The target is a histidine phosphatase family protein, or possibly one domain of it, from Candidatus Marsarchaeota group 2.

Target sequence: MLVYCVRHAETEANVSNFFPTHDTKLTPRGYSQAEFLAGNLTGIGIEAIYSSPTVRTMETASIIASKLGINVTVEHRLREVELGELAGRSYVEIRSSDPFWYREYFTDEQKYGVEKFSDLMQRVVKFVEELASAGRRRVVLVTHLEPIRALVAAALGTHGEWIRRIRINNASITLLGYSAGSLRLYCVNWLPLKEYFEGQGL

The site spans helices and loops, mainly around target residues 22–35 and 53–76. The binder is a nanobody, numbered sequentially along its chain.

Starting design: QVQLQESGGGLVQAGGSLRLSCAASGSISSSSISTWYRQAPGKQREWVATMTPSGRLYYASSVEGRFTLSRDNAKNTVYLQMNSLKPEDTAVYYCNLFKDGEQYWGQGTQVTVSS

The two are predicted to dock like this:
Amino acid sequence: MLVYCVRHAETEANVSNFFPTHDTKLTPRGYSQAEFLAGNLTGIGIEAIYSSPTVRTMETASIIASKLGINVTVEHRLREVELGELAGRSYVEIRSSDPFWYREYFTDEQKYGVEKFSDLMQRVVKFVEELASAGRRRVVLVTHLEPIRALVAAALGTHGEWIRRIRINNASITLLGYSAGSLRLYCVNWLPLKEYFEGQGL
Amino acid sequence: QVQLQESGGGLVQAGGSLRLSCAASGSISSSSISTWYRQAPGKQREWVATMTPSGRLYYASSVEGRFTLSRDNAKNTVYLQMNSLKPEDTAVYYCNLFKDGEQYWGQGTQVTVSS
Repeated sequence: MLVYCVRHAETEANVSNFFPTHDTKLTPRGYSQAEFLAGNLTGIGIEAIYSSPTVRTMETASIIASKLGINVTVEHRLREVELGELAGRSYVEIRSSDPFWYREYFTDEQKYGVEKFSDLMQRVVKFVEELASAGRRRVVLVTHLEPIRALVAAALGTHGEWIRRIRINNASITLLGYSAGSLRLYCVNWLPLKEYFEGQGL
Repeated sequence: QVQLQESGGGLVQAGGSLRLSCAASGSISSSSISTWYRQAPGKQREWVATMTPSGRLYYASSVEGRFTLSRDNAKNTVYLQMNSLKPEDTAVYYCNLFKDGEQYWGQGTQVTVSS
């Protein structure tokens, strides 16, 4: 099975350096990114689109669906890492006061109540396994930064703080294969090189 | 917990027009995504048109220039204006709403276009 992982296009939270909320919308540039991305998914035999249940992922998925002519299915296991008390806050402010805020993903620390990276990885891998068991061949997953990192980590057979050094840009494609209980990594963070540095948020 | 009710379907001659309505039991917020789908007998459901929260409109190539999607927030209603109808437009039309992390579906309304 081939799994085309799409990070949602640029949002207002990416531009303003805020942690997103459920209702965070795409920017005008985000719409252009999604339209270009959708054109690159045509003609390759995509049979299903699954999206995280957020406005930003559903907007991105709807634009892809408009080019592919197929439905979007909401999948809760594709949601971003649960951010707890970080949701909707200034990233710049948090980074200044607590530069290692992300360590809570990998430790027993519970300062903000964020989801553990291992739990995130388990829920996204289980969804991919279920798609393969259902006989899916080529699917698009419209999701977020940390779920894509989690699938990359699962394909590499390891995880830790180093996974945060892997850049996944807005509107990028990460391609994995799933066969016989194993993930294979084919491509990470694909987008045109000129798009890589144009207004990309973290 | 939104209920959707489609209306405005029926029998029309080729070249005619119909306006479909999708009334929501709750508020259609500025963060909602509205989509129309259709399903002809013996075929898979196909995507027809989407309105994004910012009001951007996307149409299937088969209906572009003939169909217009609009929204009346005061009435919590989404409309699909269908002009220059063709026999190929014959289908059950379904409205879909994405709101607050959930998708909601109407029961559908029949559109039949005779030659």

All structures and binding effects here are computed and would need confirming by experiment. Each variant is compared with the incumbent, the best design so far.

## Position 30

Problem: The binder's Ser30, in CDR1, makes a backbone hydrogen bond to target Lys25. With leucine in its place, does the binder hold on as well?

Solution: No, it is predicted to hold less well. Leucine only grazes Lys25, and the lost hydrogen bond may explain the decline.

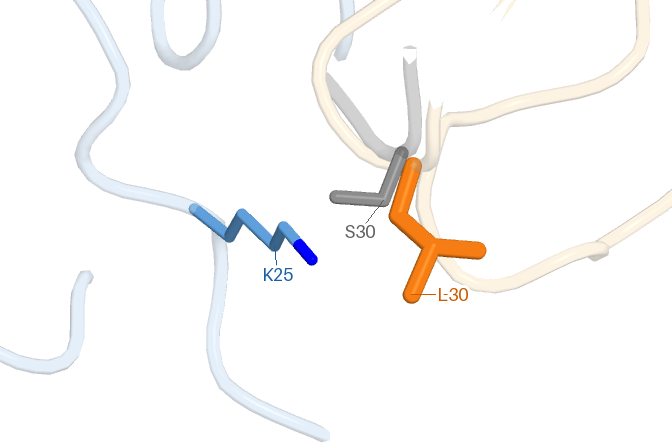
Leucine in place of Ser30 beside target Lys25, with old side chains gray, new ones orange and target residues blue. Only one of the repeated predictions is pictured each time, with dashes for its possible hydrogen bonds; the text follows the consensus of the predictions, so the two can differ.

## Position 98

Problem: Phe98, in CDR3, rests against target Pro53, Thr54, Val55, Met58 and Val74. Is glutamine here likely to make the binder stickier?

Solution: No, likely far less sticky. No reliable binding arrangement emerges, suggesting that a polar amide cannot replace the ring on this largely hydrophobic patch.

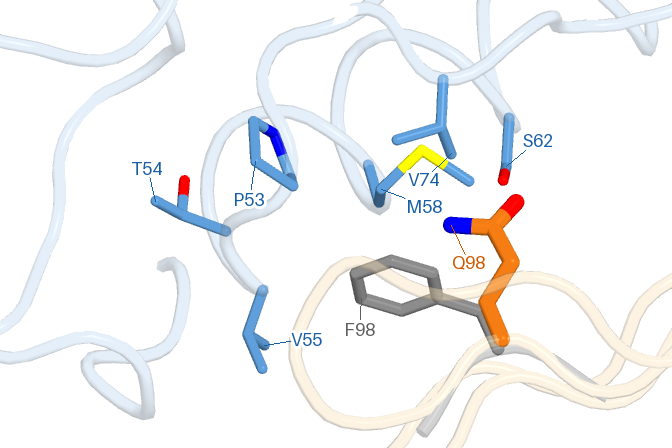
Glutamine in place of Phe98, overlaid on the earlier pose near target Pro53, Val55, Met58 and Val74.

## Positions 31 and 103

Problem: CDR1's Ser31 brushes target Asp23, Lys25 and Val55. CDR3's Gln103 hydrogen-bonds to the target's Val72 backbone and touches Val74. Would aspartate at 31 and glutamate at 103 make the binder better?

Solution: Probably not; it looks far worse, with no dependable pose. Aspartate may repel Asp23, but either substitution could be responsible.

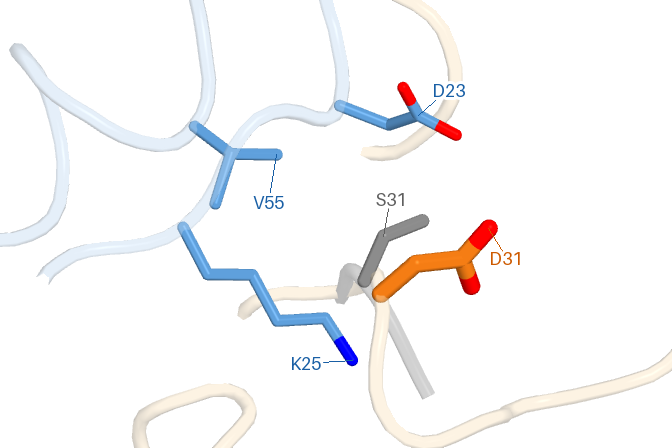
Aspartate in place of Ser31, near target Asp23, Lys25 and Val55.

## Positions 98 and 100

Problem: In CDR3, Phe98 covers the hydrophobic patch and Asp100 sits near the like-charged target Asp23. With serine at 98 and alanine at 100, does the binder hold on as well?

Solution: No, its predicted hold is much poorer and its placement uncertain. Losing the ring probably outweighs any relief from repulsion, though the two effects are not separated.

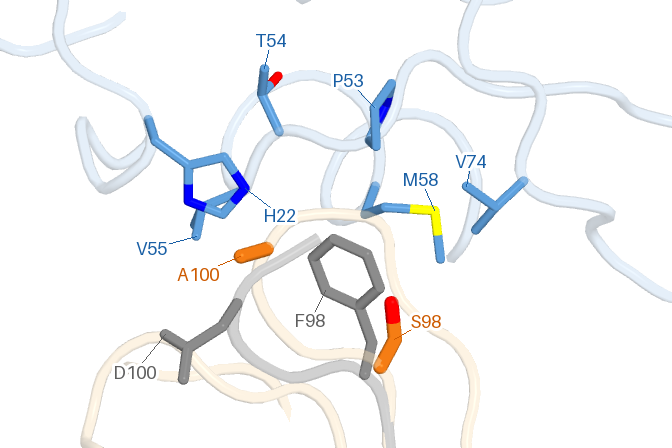
Serine at 98 and alanine at 100, overlaid on the earlier pose near target His22, Pro53 and Met58.

## Position 101

Problem: CDR3's Gly101 makes a backbone hydrogen bond to target His22. Is glutamine in its place likely to make the binder stickier?

Solution: Yes, likely stickier, and this becomes the incumbent. Glutamine lies against His22 and target Pro53, apparently supplying contact surface that glycine lacks.

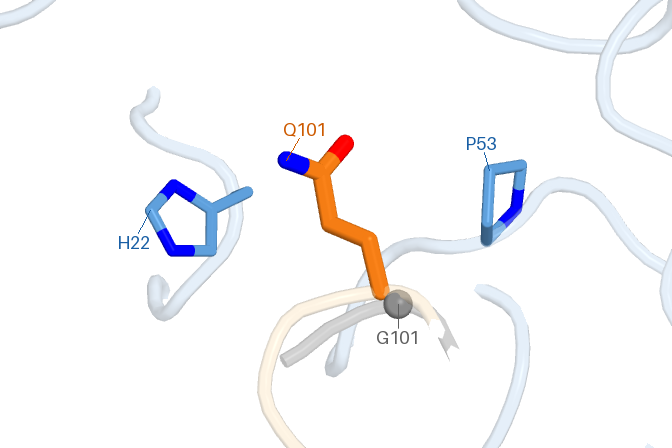
Glutamine in place of Gly101, with target His22 and Pro53.

## Positions 31, 54 and 58

Problem: Ser31 now touches target Asp23. In CDR2, Ser54 hydrogen-bonds to target Tyr31, while Tyr58 hydrogen-bonds to target Glu35 and contacts Ile63 and Ser66. Would asparagine at 31, valine at 54 and leucine at 58 make the binder better?

Solution: Probably, yes, and all three are carried forward. Asn31 hydrogen-bonds to target Asp23 and Lys25, Val54 leans on Tyr31, and Leu58 keeps Ile63 and Ser66. The binder's Gln103 also gains a hydrogen bond to the target's Val74 backbone. No single substitution can take the credit.

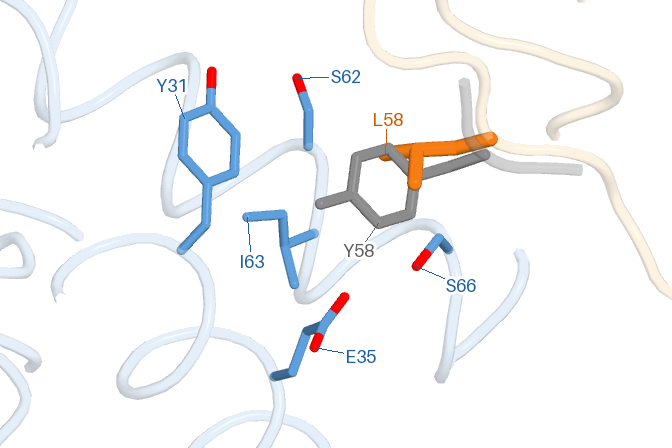
Leucine in place of Tyr58, near target Glu35, Ile63 and Ser66.

## Position 54

Problem: The binder's Val54 leans on target Tyr31. With arginine instead, does the binder hold on as well?

Solution: Yes, about as well in the prediction, so valine stays. Arginine forms a salt bridge with target Glu12, touches Lys25 and hydrogen-bonds to the Leu26 backbone. These extra contacts bring no evident gain.

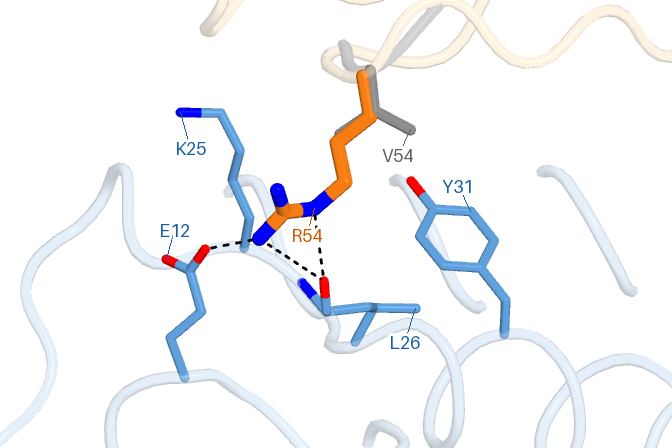
Arginine in place of Val54, with target Glu12, Lys25, Leu26 and Tyr31.

## Position 31

Problem: The binder's Asn31 hydrogen-bonds to target Asp23 and Lys25. Is tyrosine here likely to make it stickier?

Solution: No, likely much less sticky. The ring touches both residues but bonds to neither, although the binder's Ser30 regains its backbone bond to Lys25. This charged spot seems to prefer a compact polar partner.

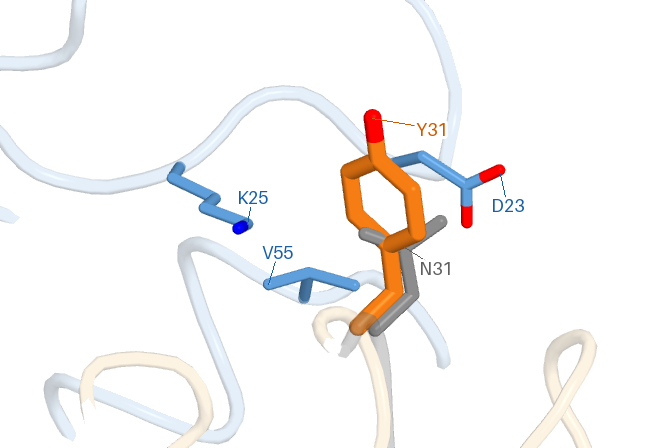
Tyrosine in place of Asn31, near target Asp23, Lys25 and Val55.

## Position 56

Problem: CDR2's Arg56 touches target Tyr31 and forms a salt bridge with Glu35. Would proline in its place make the binder better?

Solution: Probably not; it looks worse. Proline keeps the Tyr31 contact, and the binder's Val54 and Gly55 pick up new ones. These apparently cannot offset the lost salt bridge, and proline may also strain the loop.

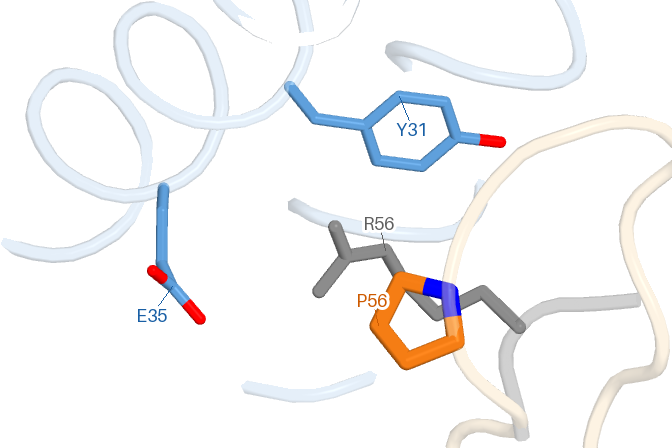
Proline in place of Arg56, with target Tyr31 and Glu35.

## Positions 52, 99 and 101

Problem: CDR2's Thr52 hydrogen-bonds to target Tyr31. In CDR3, Lys99 has no lasting contact, while Gln101 lies against target His22 and Pro53. With serine at 52, alanine at 99 and glutamate at 101, does the binder hold on as well?

Solution: No, the predicted hold is far weaker. Ser52 only skims the target, Ala99 stays clear, and the binder's Val54 loses target Tyr31. Glu101 keeps His22 and makes a backbone hydrogen bond to target His76, but leaves Pro53. Thinner packing is a plausible shared cause.

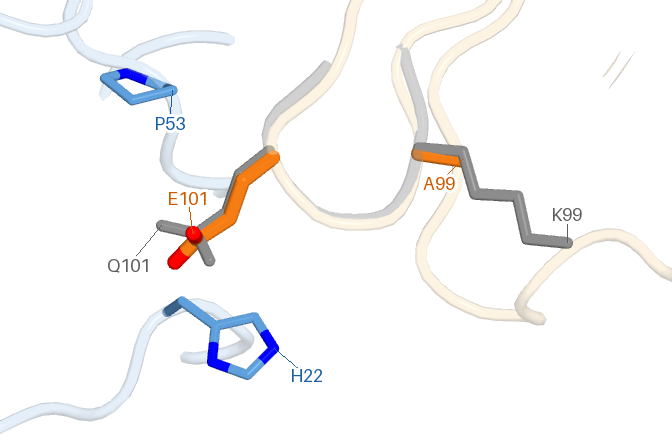
Glutamate at 101 and alanine at 99, with target His22 and Pro53.

## Positions 33, 56 and 58

Problem: CDR1's Ile33 sits against target Met58 and Glu59. Arg56 pairs with target Glu35, and Leu58 contacts target Ile63 and Ser66. Are leucine at 33 and asparagines at 56 and 58 likely to make the binder stickier?

Solution: No, likely far less sticky. Leu33 keeps its contacts, but the salt bridge disappears and Asn58 scarcely reaches the helix. The binder's framework Trp47 also loses target Gly69, and Gln101 loses target Pro53. The asparagines are the likelier, though unproven, culprits.

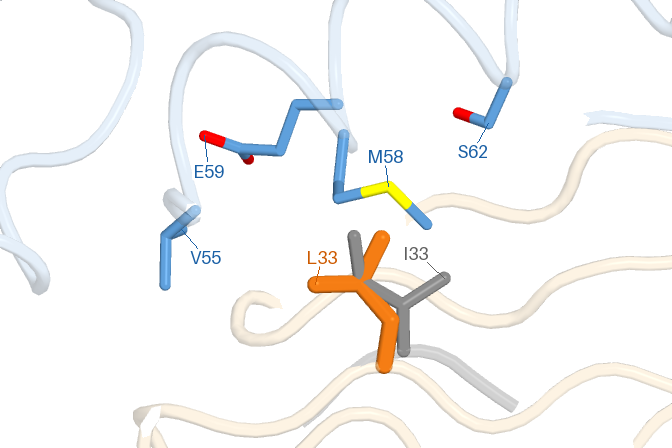
Leucine in place of Ile33, near target Val55, Met58, Glu59 and Ser62.

## Positions 52 and 54

Problem: The binder's Thr52 and Val54 both contact target Tyr31, the threonine through a hydrogen bond. Would leucine at 52 and arginine at 54 make the binder better?

Solution: Probably, yes, giving a new incumbent. Leu52 meets target Ile63, while Arg54 again reaches Glu12, Lys25 and Leu26. Since arginine alone made little difference, leucine's hydrophobic contact is the likelier source of the gain, perhaps in combination with it.

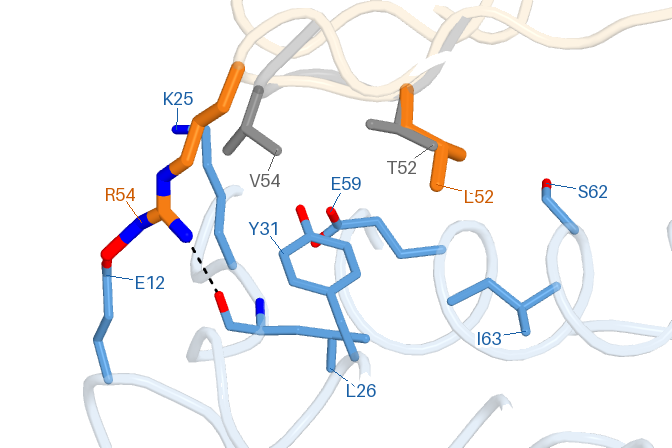
Leucine at 52 and arginine at 54, near target Glu12, Lys25, Leu26, Tyr31 and Ile63.

## Position 50

Problem: CDR2's Thr50 lightly touches target Ser62. With histidine in its place, does the binder hold on as well?

Solution: No, it is predicted to hold far less well, with no convincing pose. So slight a contact doesn't explain the drop, but the ring may simply lack room.

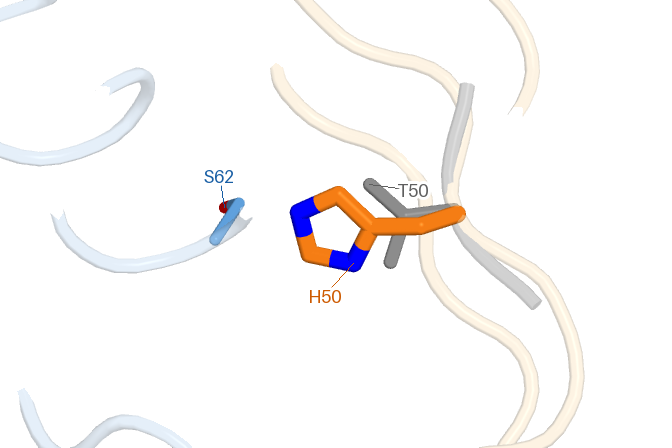
Histidine in place of Thr50, overlaid on the earlier pose beside target Ser62.

## Positions 98 and 103

Problem: Phe98 covers the hydrophobic patch, and Gln103 hydrogen-bonds to the target backbone at Val72 and Val74. Are arginine at 98 and glutamate at 103 likely to make the binder stickier?

Solution: No, likely much less sticky, and the pose is unresolved. Either could be responsible: arginine brings charge to a greasy surface, and glutamate's side chain cannot donate hydrogen bonds to backbone carbonyls.

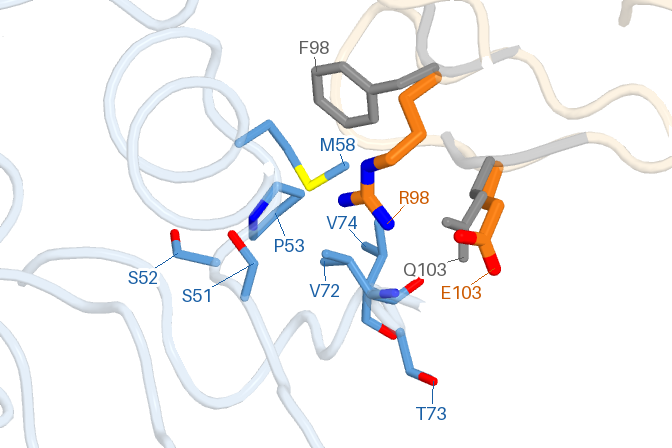
Arginine at 98 and glutamate at 103, overlaid on the earlier pose near target Pro53, Met58, Val72 and Val74.

## Position 54 again

Problem: The binder's Arg54 engages target Glu12, Lys25 and the Leu26 backbone. Would leucine in its place make the binder better?

Solution: Probably not; it looks unchanged, so arginine stays. Leucine keeps only the Lys25 contact, again suggesting that this salt bridge adds little.

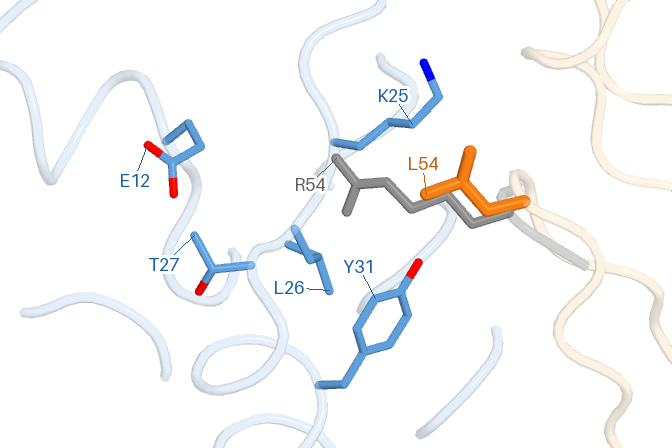
Leucine in place of Arg54, near target Glu12, Lys25 and Leu26.

## What the target wants

The best design carries Asn31, Leu52, Arg54, Leu58 and Gln101. It is predicted to be far better than the start, with a confidently modelled interface.

Final design: QVQLQESGGGLVQAGGSLRLSCAASGSISSNSISTWYRQAPGKQREWVATMLPRGRLLYASSVEGRFTLSRDNAKNTVYLQMNSLKPEDTAVYYCNLFKDQEQYWGQGTQVTVSS

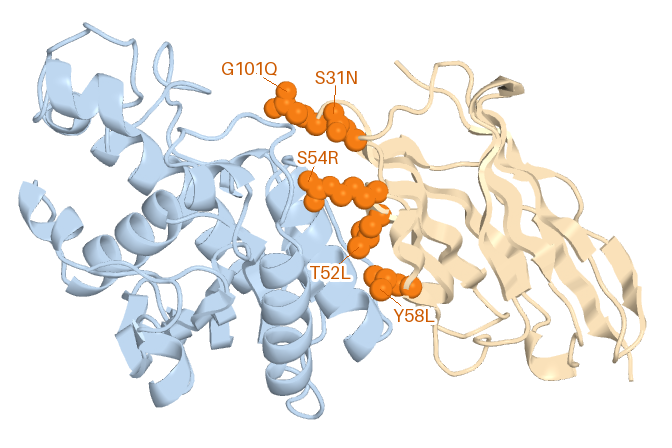
The final complex, with the target pale blue, the binder pale orange and changed side chains as orange spheres.

The predictions favor a hydrophobic center: the binder's Phe98 on the patch around target Val55, Met58 and Val74, with Ile33 nearby and leucines at 52 and 58 against target Ile63. Framework Tyr37 and Trp47 extend the contact toward target Asn71 and Gly69.

Around that center, they favor the binder's Asn31 facing target Asp23 and Lys25, Arg56 paired with Glu35, Gln101 against His22, and Gln103 along the target backbone. Binder position 54 tolerates both charged and hydrophobic side chains.

They argue against polar or charged replacements for Phe98, leucine at 30, rings at 31 or 50, and proline at 56. Acidic residues at 31, 101 and 103 also look risky, though they appear only alongside other substitutions.